Shaping a minibinder for a DUF1573 domain

The target is a DUF1573 domain-containing protein from Psychroflexus: MKNFTFLCFLWFHFITFGQNPEGLSFETSTYDFGIIDSQTKAKAVFKFKNSSNSTIEILKIHGKSHCIKIDSSSLRTYAPKEGGEILISYNTSCKGPIRRTVSVFTSQKEHTITLKLIGKVSE

The starting design is a helical minibinder of 67 residues: GLKEIVEYLEELKRENPNEDEKEDMRELIKKLLEYYGFSKYSSKEEVENSDMSEEYKEYIKKVLDLV

Structure prediction before any mutation:
């Protein structure tokens, strides 16, 4: 039963399972800093994998500002199944709520990715 | 996706954005429109006549309303 079910599911999953052919798949798409102060090193890491069968390029990451730095090392191509990270730092001199959306523009035009930063920098 | 970007822009417009957020809105609108082959001068008719999905056409038309 178990081995037969496994083989059927593998064949079924190989045909229908495959990857979710969405493109870049993120472990999480929201990073919550919580309540932090000016001494906190506020760094978010968004881990992802190219879950598609195509090479995908990250063309631009929109969201850089006075309050937000985005490491540009992720602006490259990713082969099928290749992993990567997007590194984002928040400037804790920007007091108050954190409510920012970071947009990842790739070579797949209908698969723009949205990453969220939430939290609060205390006075 | 594009839905979440549009929701973010609409929320910022409602929520009395600070100057950093206002600058982000302007730049994001510009980049978003350019990415899909439009500009702040594009008409909703141009968007409607594109080869994008109907869902994306609706969201880009909403972005034009935020210009």

The site is a stretch of beta strands and their flanking loops. On the target's strands lie Lys60, His62, Arg99, Arg100, Thr101, Ser103, Phe105 and Thr114, while its loops supply Ser65, His66, Lys109, Glu110 and Thr112. The binder meets this surface mainly with its first two helices, and its Ser53 and Tyr56 reach the target's Glu110.

Every structure and binding effect here is computed, and none is measured. Each candidate is made from the working design, the best so far, and compared with it. All changes are in the binder.

Q: How does the Leu28→Asn candidate stack up against the working design?

A: Behind it in predicted binding. Leu28, in helix 2, rests against the target's His62. Asparagine puts a polar amide in place of that greasy surface, which may suit the spot poorly. The candidate cannot be placed reliably on the target, so its contacts are unknown.

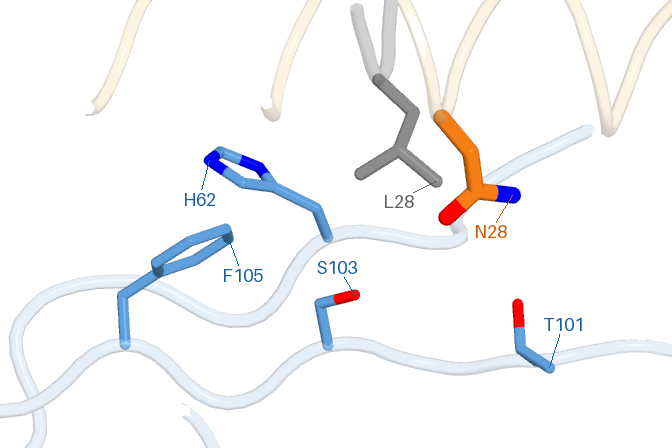
Leu28→Asn near the target's His62, Ser103 and Phe105, with the old side chain gray, the new one orange and target residues blue. Throughout, dashed lines are the polar contacts of just the one model drawn; the text follows the consensus of the predictions, so the two can differ.

Q: Are Asp20→Tyr and Tyr56→Ala bad news for binding?

A: Yes, predicted binding suffers. Asp20, in helix 2, forms a salt bridge with the target's Arg100 and hydrogen bonds with Ser65 and the His66 backbone. Tyr56, in helix 4, lies against the target's Glu110 and bonds to its backbone. The changes remove a charge and a long polar ring, but with no dependable pose, neither can be singled out.

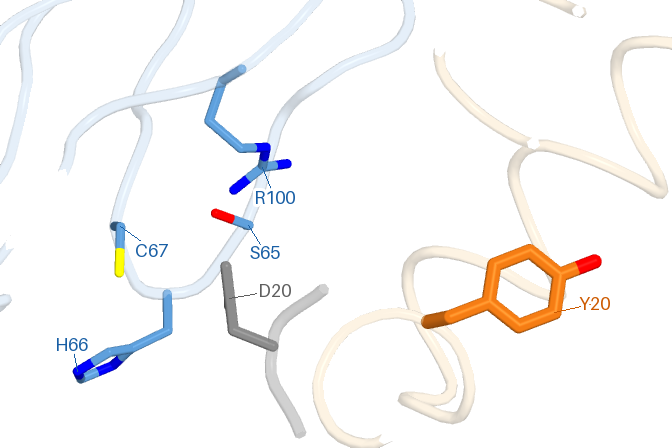
Asp20→Tyr, laid onto the earlier design's pose, near the target's Ser65, His66 and Arg100.

Q: What do Glu21→Leu and Leu28→Gln do to affinity?

A: They are predicted to lower it. Leucine cannot keep the salt bridge from Glu21, in helix 2, to the target's Arg99, and glutamine again brings an amide next to its His62. Either could be costly, and the candidate's placement is too uncertain to say more.

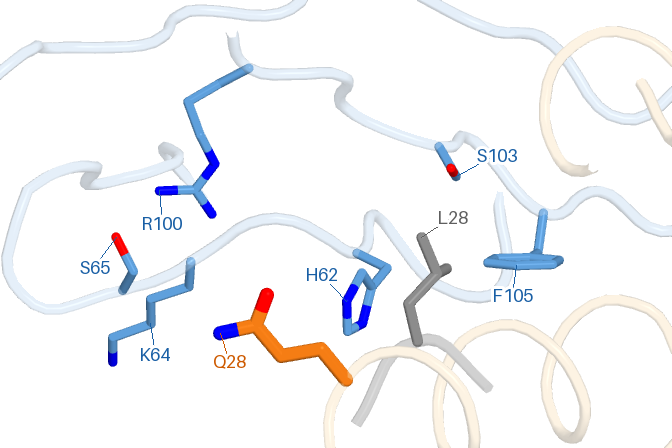
Leu28→Gln, laid onto the earlier design's pose, near the target's His62, Ser103 and Phe105.

Q: Does Glu21→Gln weaken or strengthen the binder's grip?

A: It weakens the modelled grip, and no trustworthy pose emerges. Glutamine has nearly the shape of glutamate but lacks its charge. Since this change comes alone, it suggests that the charge facing the target's Arg99 matters.

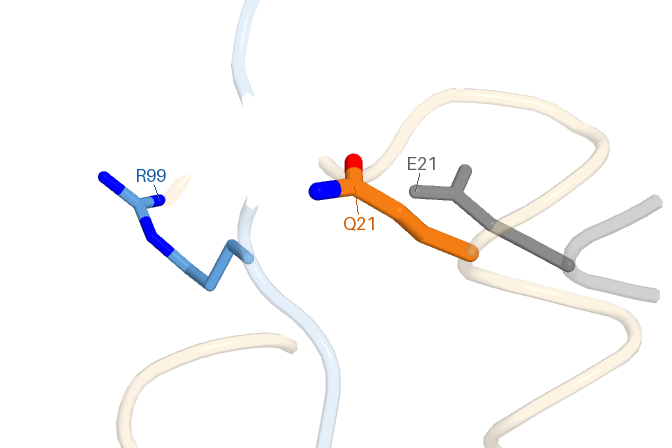
Glu21→Gln beside the target's Arg99.

Q: What happens if we go with Pro17→Glu and Tyr35→Trp?

A: Binding is expected to get weaker. Pro17, in a loop, only grazes the target's Arg99. Tyr35, in helix 2, sits against the target's Phe105 and Lys109 and hydrogen-bonds to the Thr106 backbone. Tryptophan may be too bulky there, or the loop may need proline's stiffness; the pose is too doubtful to tell.

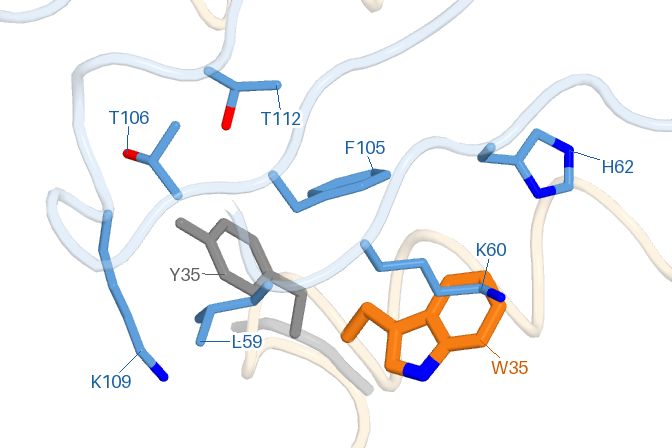
Tyr35→Trp, laid onto the earlier design's pose, near the target's Phe105, Thr106 and Lys109.

Q: Are Asp20→Trp and Tyr35→Trp a help, a hindrance or neither?

A: A hindrance to predicted binding, again without a reliable pose. Tryptophan at 20 gives up the charge that pairs with the target's Arg100, and at 35 it enlarges the ring beside Phe105. Both positions have now fared poorly with bulkier rings, though always alongside another change.

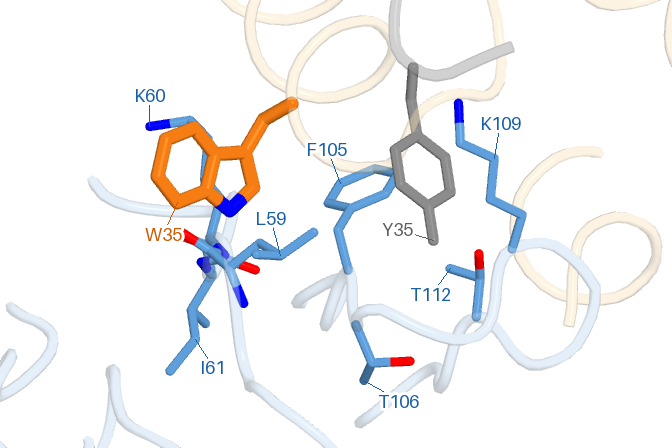
Tyr35→Trp from this pair, laid onto the earlier design's pose, near the target's Leu59, Phe105 and Lys109.

Q: How does a candidate with Lys31→Gln and Leu32→His compare?

A: It comes out far ahead in predicted binding. In helix 2, Lys31 holds its positive charge close to the target's Lys60. Neutral Gln31 hydrogen-bonds to that lysine and leans on His62. His32 keeps leucine's contact with the target's Phe105 and adds a hydrogen bond to Ser103.

Elsewhere, the binder's Tyr8 and Leu12 engage Arg99, while its Ile5 leaves Ser103 and its Asp24 stops bonding to His62. Relieved repulsion and better polar pairing plausibly explain the gain, though the credit cannot be divided. Both changes enter the working design.

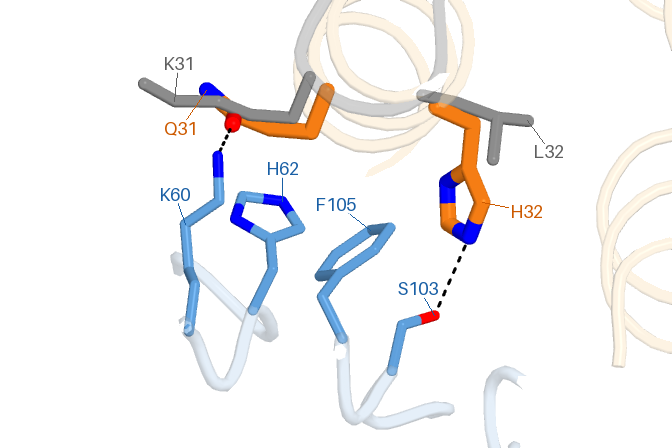
Lys31→Gln and Leu32→His with the target's Lys60, His62, Ser103 and Phe105.

Q: Is Leu28→Thr bad news?

A: No, predicted binding rises, and Thr28 is kept. Where leucine presses against the target's His62, threonine only brushes it, so the contacts do not explain the gain. A small, branched side chain may fit here better than an amide, but asparagine and glutamine were tried before positions 31 and 32 changed.

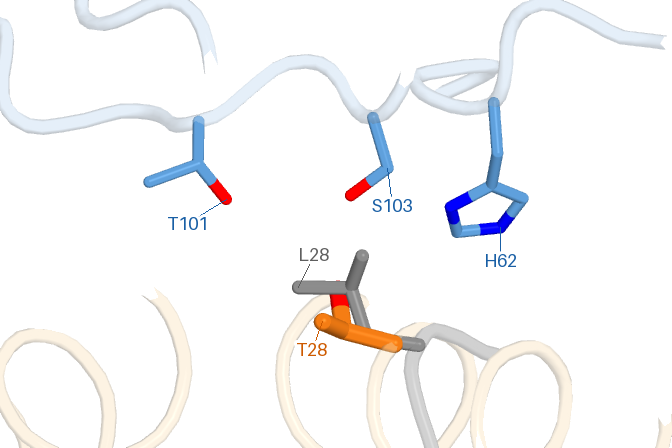
Leu28→Thr near the target's His62, Thr101 and Ser103.

Q: What does Met52→Leu do to affinity?

A: It leaves predicted affinity about the same. Either side chain at this loop position only skims the target's Glu110, so little is at stake. A new backbone hydrogen bond between the binder's Glu15 and the target's Arg99 brings no clear benefit, and Met52 stays.

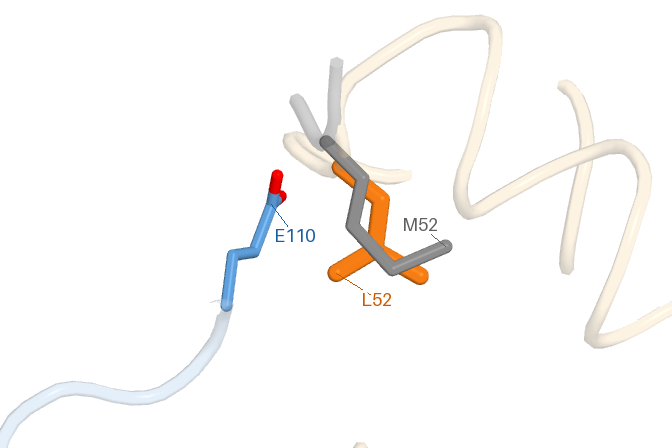
Met52→Leu beside the target's Glu110.

Q: Do Leu12→Met and Tyr56→Glu loosen or tighten the grip?

A: Neither; the computed grip is essentially unchanged. Met12, in helix 1, lies along the target's Arg99 as leucine does. Glu56 still touches the target's Glu110, but loses the backbone hydrogen bond and brings like charges together. The binder's Tyr36 lets go of Lys109, while its Tyr35 gains a bond to the Gln108 backbone. The contacts do not show why this evens out, and neither change is kept.

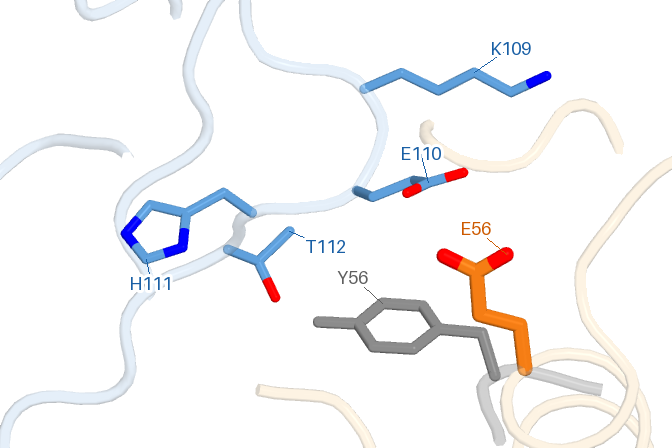
Tyr56→Glu near the target's Lys109, Glu110 and Thr112.

Q: What happens with Gln31→Asp and Ser53→Pro?

A: Predicted binding weakens. Asp31 looks attractive, with a salt bridge to the target's Lys60 and a hydrogen bond to His62. But proline in the loop loses Ser53's hydrogen bonds to the target's Glu110, and the start of helix 1 comes away from Thr114. Those losses may outweigh the new bridge, so aspartate's own effect remains open.

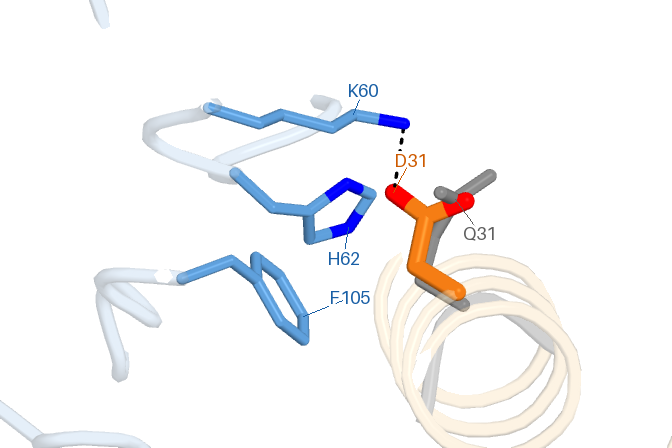
Gln31→Asp with the target's Lys60, His62 and Phe105.

Q: What is the verdict on Gln31→Ile and His32→Lys?

A: A large hindrance to predicted binding. Ile31 still touches the target's His62 and Phe105 but cannot hydrogen-bond to Lys60. Lys32 stays against Phe105 while trading the bond to Ser103 for one to Thr112. The whole binder shifts, with its Gly1 and Glu4 leaving Thr114. The original polar pairings may help hold it in register.

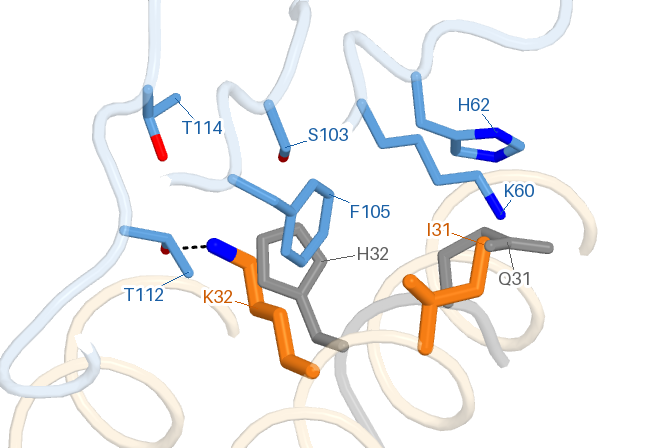
Gln31→Ile and His32→Lys among the target's Lys60, His62, Ser103, Phe105 and Thr112.

Q: Where do Tyr35→Phe and Tyr56→Asn stand against the working design?

A: Ahead of it in modelled binding. Phe35 gives up the hydrogen bond to the target's Thr106 backbone but stays nestled against Phe105, Lys109 and Thr112, so the ring seems to matter more than the hydroxyl. Asn56 keeps the bond to the target's Glu110 backbone and adds one to its side chain, a natural role for a neutral amide. Either could drive the gain, and both are carried forward.

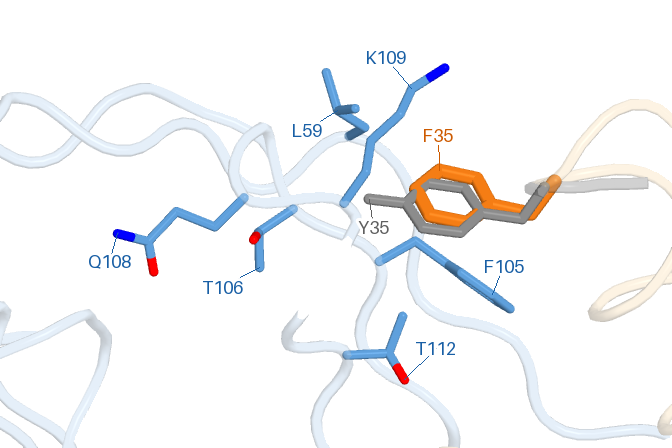
Tyr35→Phe near the target's Phe105, Thr106, Lys109 and Thr112.

Q: Do Phe35→Ser and Ser53→Lys spell trouble?

A: Yes, binding is predicted to suffer. Little Ser35 still meets the target's Phe105 but no longer reaches Lys109 or Thr112. Lys53 lies against the target's Glu110 and bonds through the backbone, without forming a salt bridge. The binder's Asp24 also loses its bridge to Arg100. The missing ring is a likely cause, though it is not tested alone.

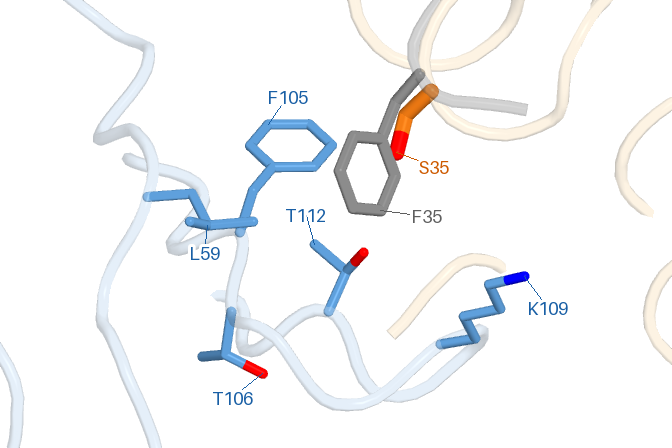
Phe35→Ser near the target's Phe105, Lys109 and Thr112.

Q: How do Asn18→Ser and Val63→Ile affect affinity?

A: Computed affinity hardly moves. Position 18, in a loop, and position 63, in helix 4, have no lasting contact with the target before or after. The binder's Glu27 slips off the target's Lys64 at no evident cost. The working design stays as it is.

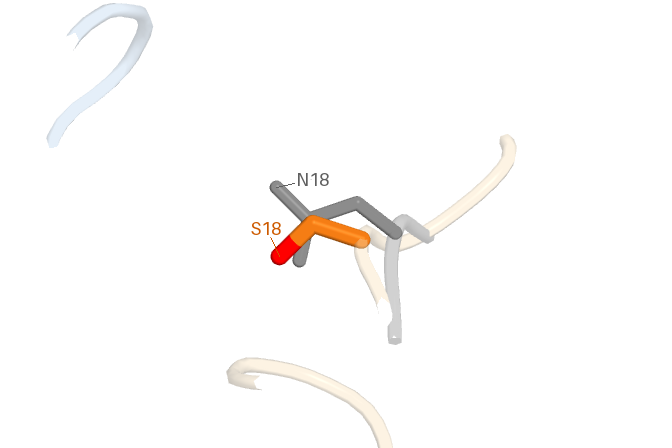
Asn18→Ser, with no target residue close enough to be drawn.

Q: Does Glu15→Arg strengthen or weaken the grip?

A: It is predicted to weaken it. In the working design, Glu15 of helix 1 forms a salt bridge with the target's Arg99. Arginine sets a positive charge against that residue instead, and the binder's Leu12 loses its contact there too. Attraction turned to repulsion is the natural reading.

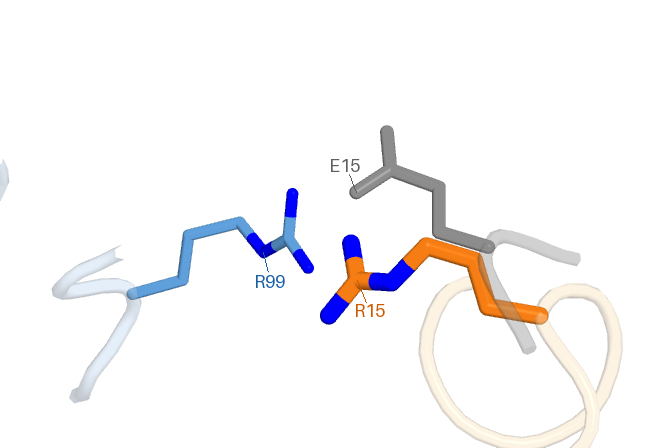
Glu15→Arg beside the target's Arg99.

Q: What if we go with Tyr8→Phe and Glu23→Met?

A: Expected binding is roughly unchanged. Phe8, in helix 1, loses the hydrogen bond to the target's Arg99 backbone but lies against Arg99, Arg100 and Thr101, so the ring may do most of the work. Glu23, in helix 2, only grazes the target's Lys64, and methionine makes no steady contact. Neither change is adopted.

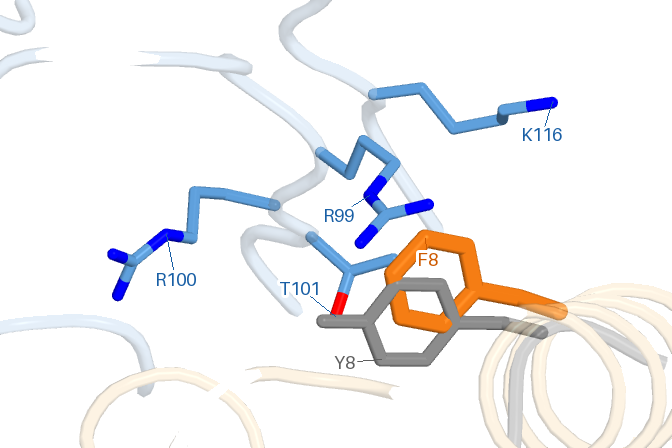
Tyr8→Phe against the target's Arg99, Arg100 and Thr101.

Q: Do Glu4→Gln and Gln31→Tyr help, hinder or do neither?

A: They hinder predicted binding. Gln4, in helix 1, touches the target's Thr114 just as glutamate does. Tyr31 rests on the target's Lys60 and His62 but loses the hydrogen bond to Lys60, and the binder's Asp24 loses its salt bridge to Arg100. The contacts point toward position 31, without isolating it.

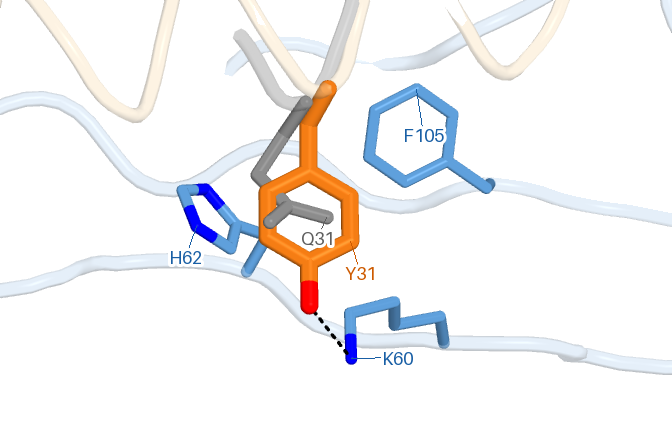
Gln31→Tyr with the target's Lys60, His62 and Phe105.

The best design overall carries Leu28→Thr, Lys31→Gln, Leu32→His, Tyr35→Phe and Tyr56→Asn. It is predicted to bind far better than the starting design, and its interface is modelled with confidence.

Its sequence is: GLKEIVEYLEELKRENPNEDEKEDMRETIKQHLEFYGFSKYSSKEEVENSDMSEENKEYIKKVLDLV

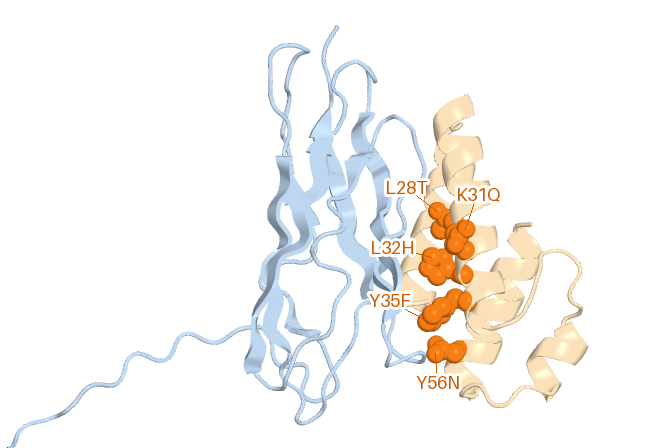
The whole final complex, with the target pale blue, the binder pale orange and side chains that differ from the start as orange spheres.

So what does this target want from a binder? The predictions favor acidic side chains facing its arginines: Glu15 and Glu21 toward Arg99, and Asp20 and Asp24 toward Arg100. The evidence is clearest at 15 and 21, where removing or reversing the charge alone lowers predicted binding.

In the middle of the site, they favor a small threonine at binder position 28, a neutral glutamine at 31 bonding to the target's Lys60, and a histidine at 32 that both covers Phe105 and bonds to Ser103. Medium-sized aromatic rings suit position 35, against the target's Phe105, Lys109 and Thr112, and position 8, against Arg100 and Thr101. Small neutral polar groups, Ser53 and Asn56, suit the target's Glu110, and the start of helix 1 is best kept against Thr112 and Thr114.

The predictions argue against positive charges facing the target's Arg99 or Lys60, and against asparagine at 28. Judging only from paired changes, they also discourage bulky rings at 20, tryptophan or serine at 35, and giving up the hydrogen bonds made at 31, 32 and 53.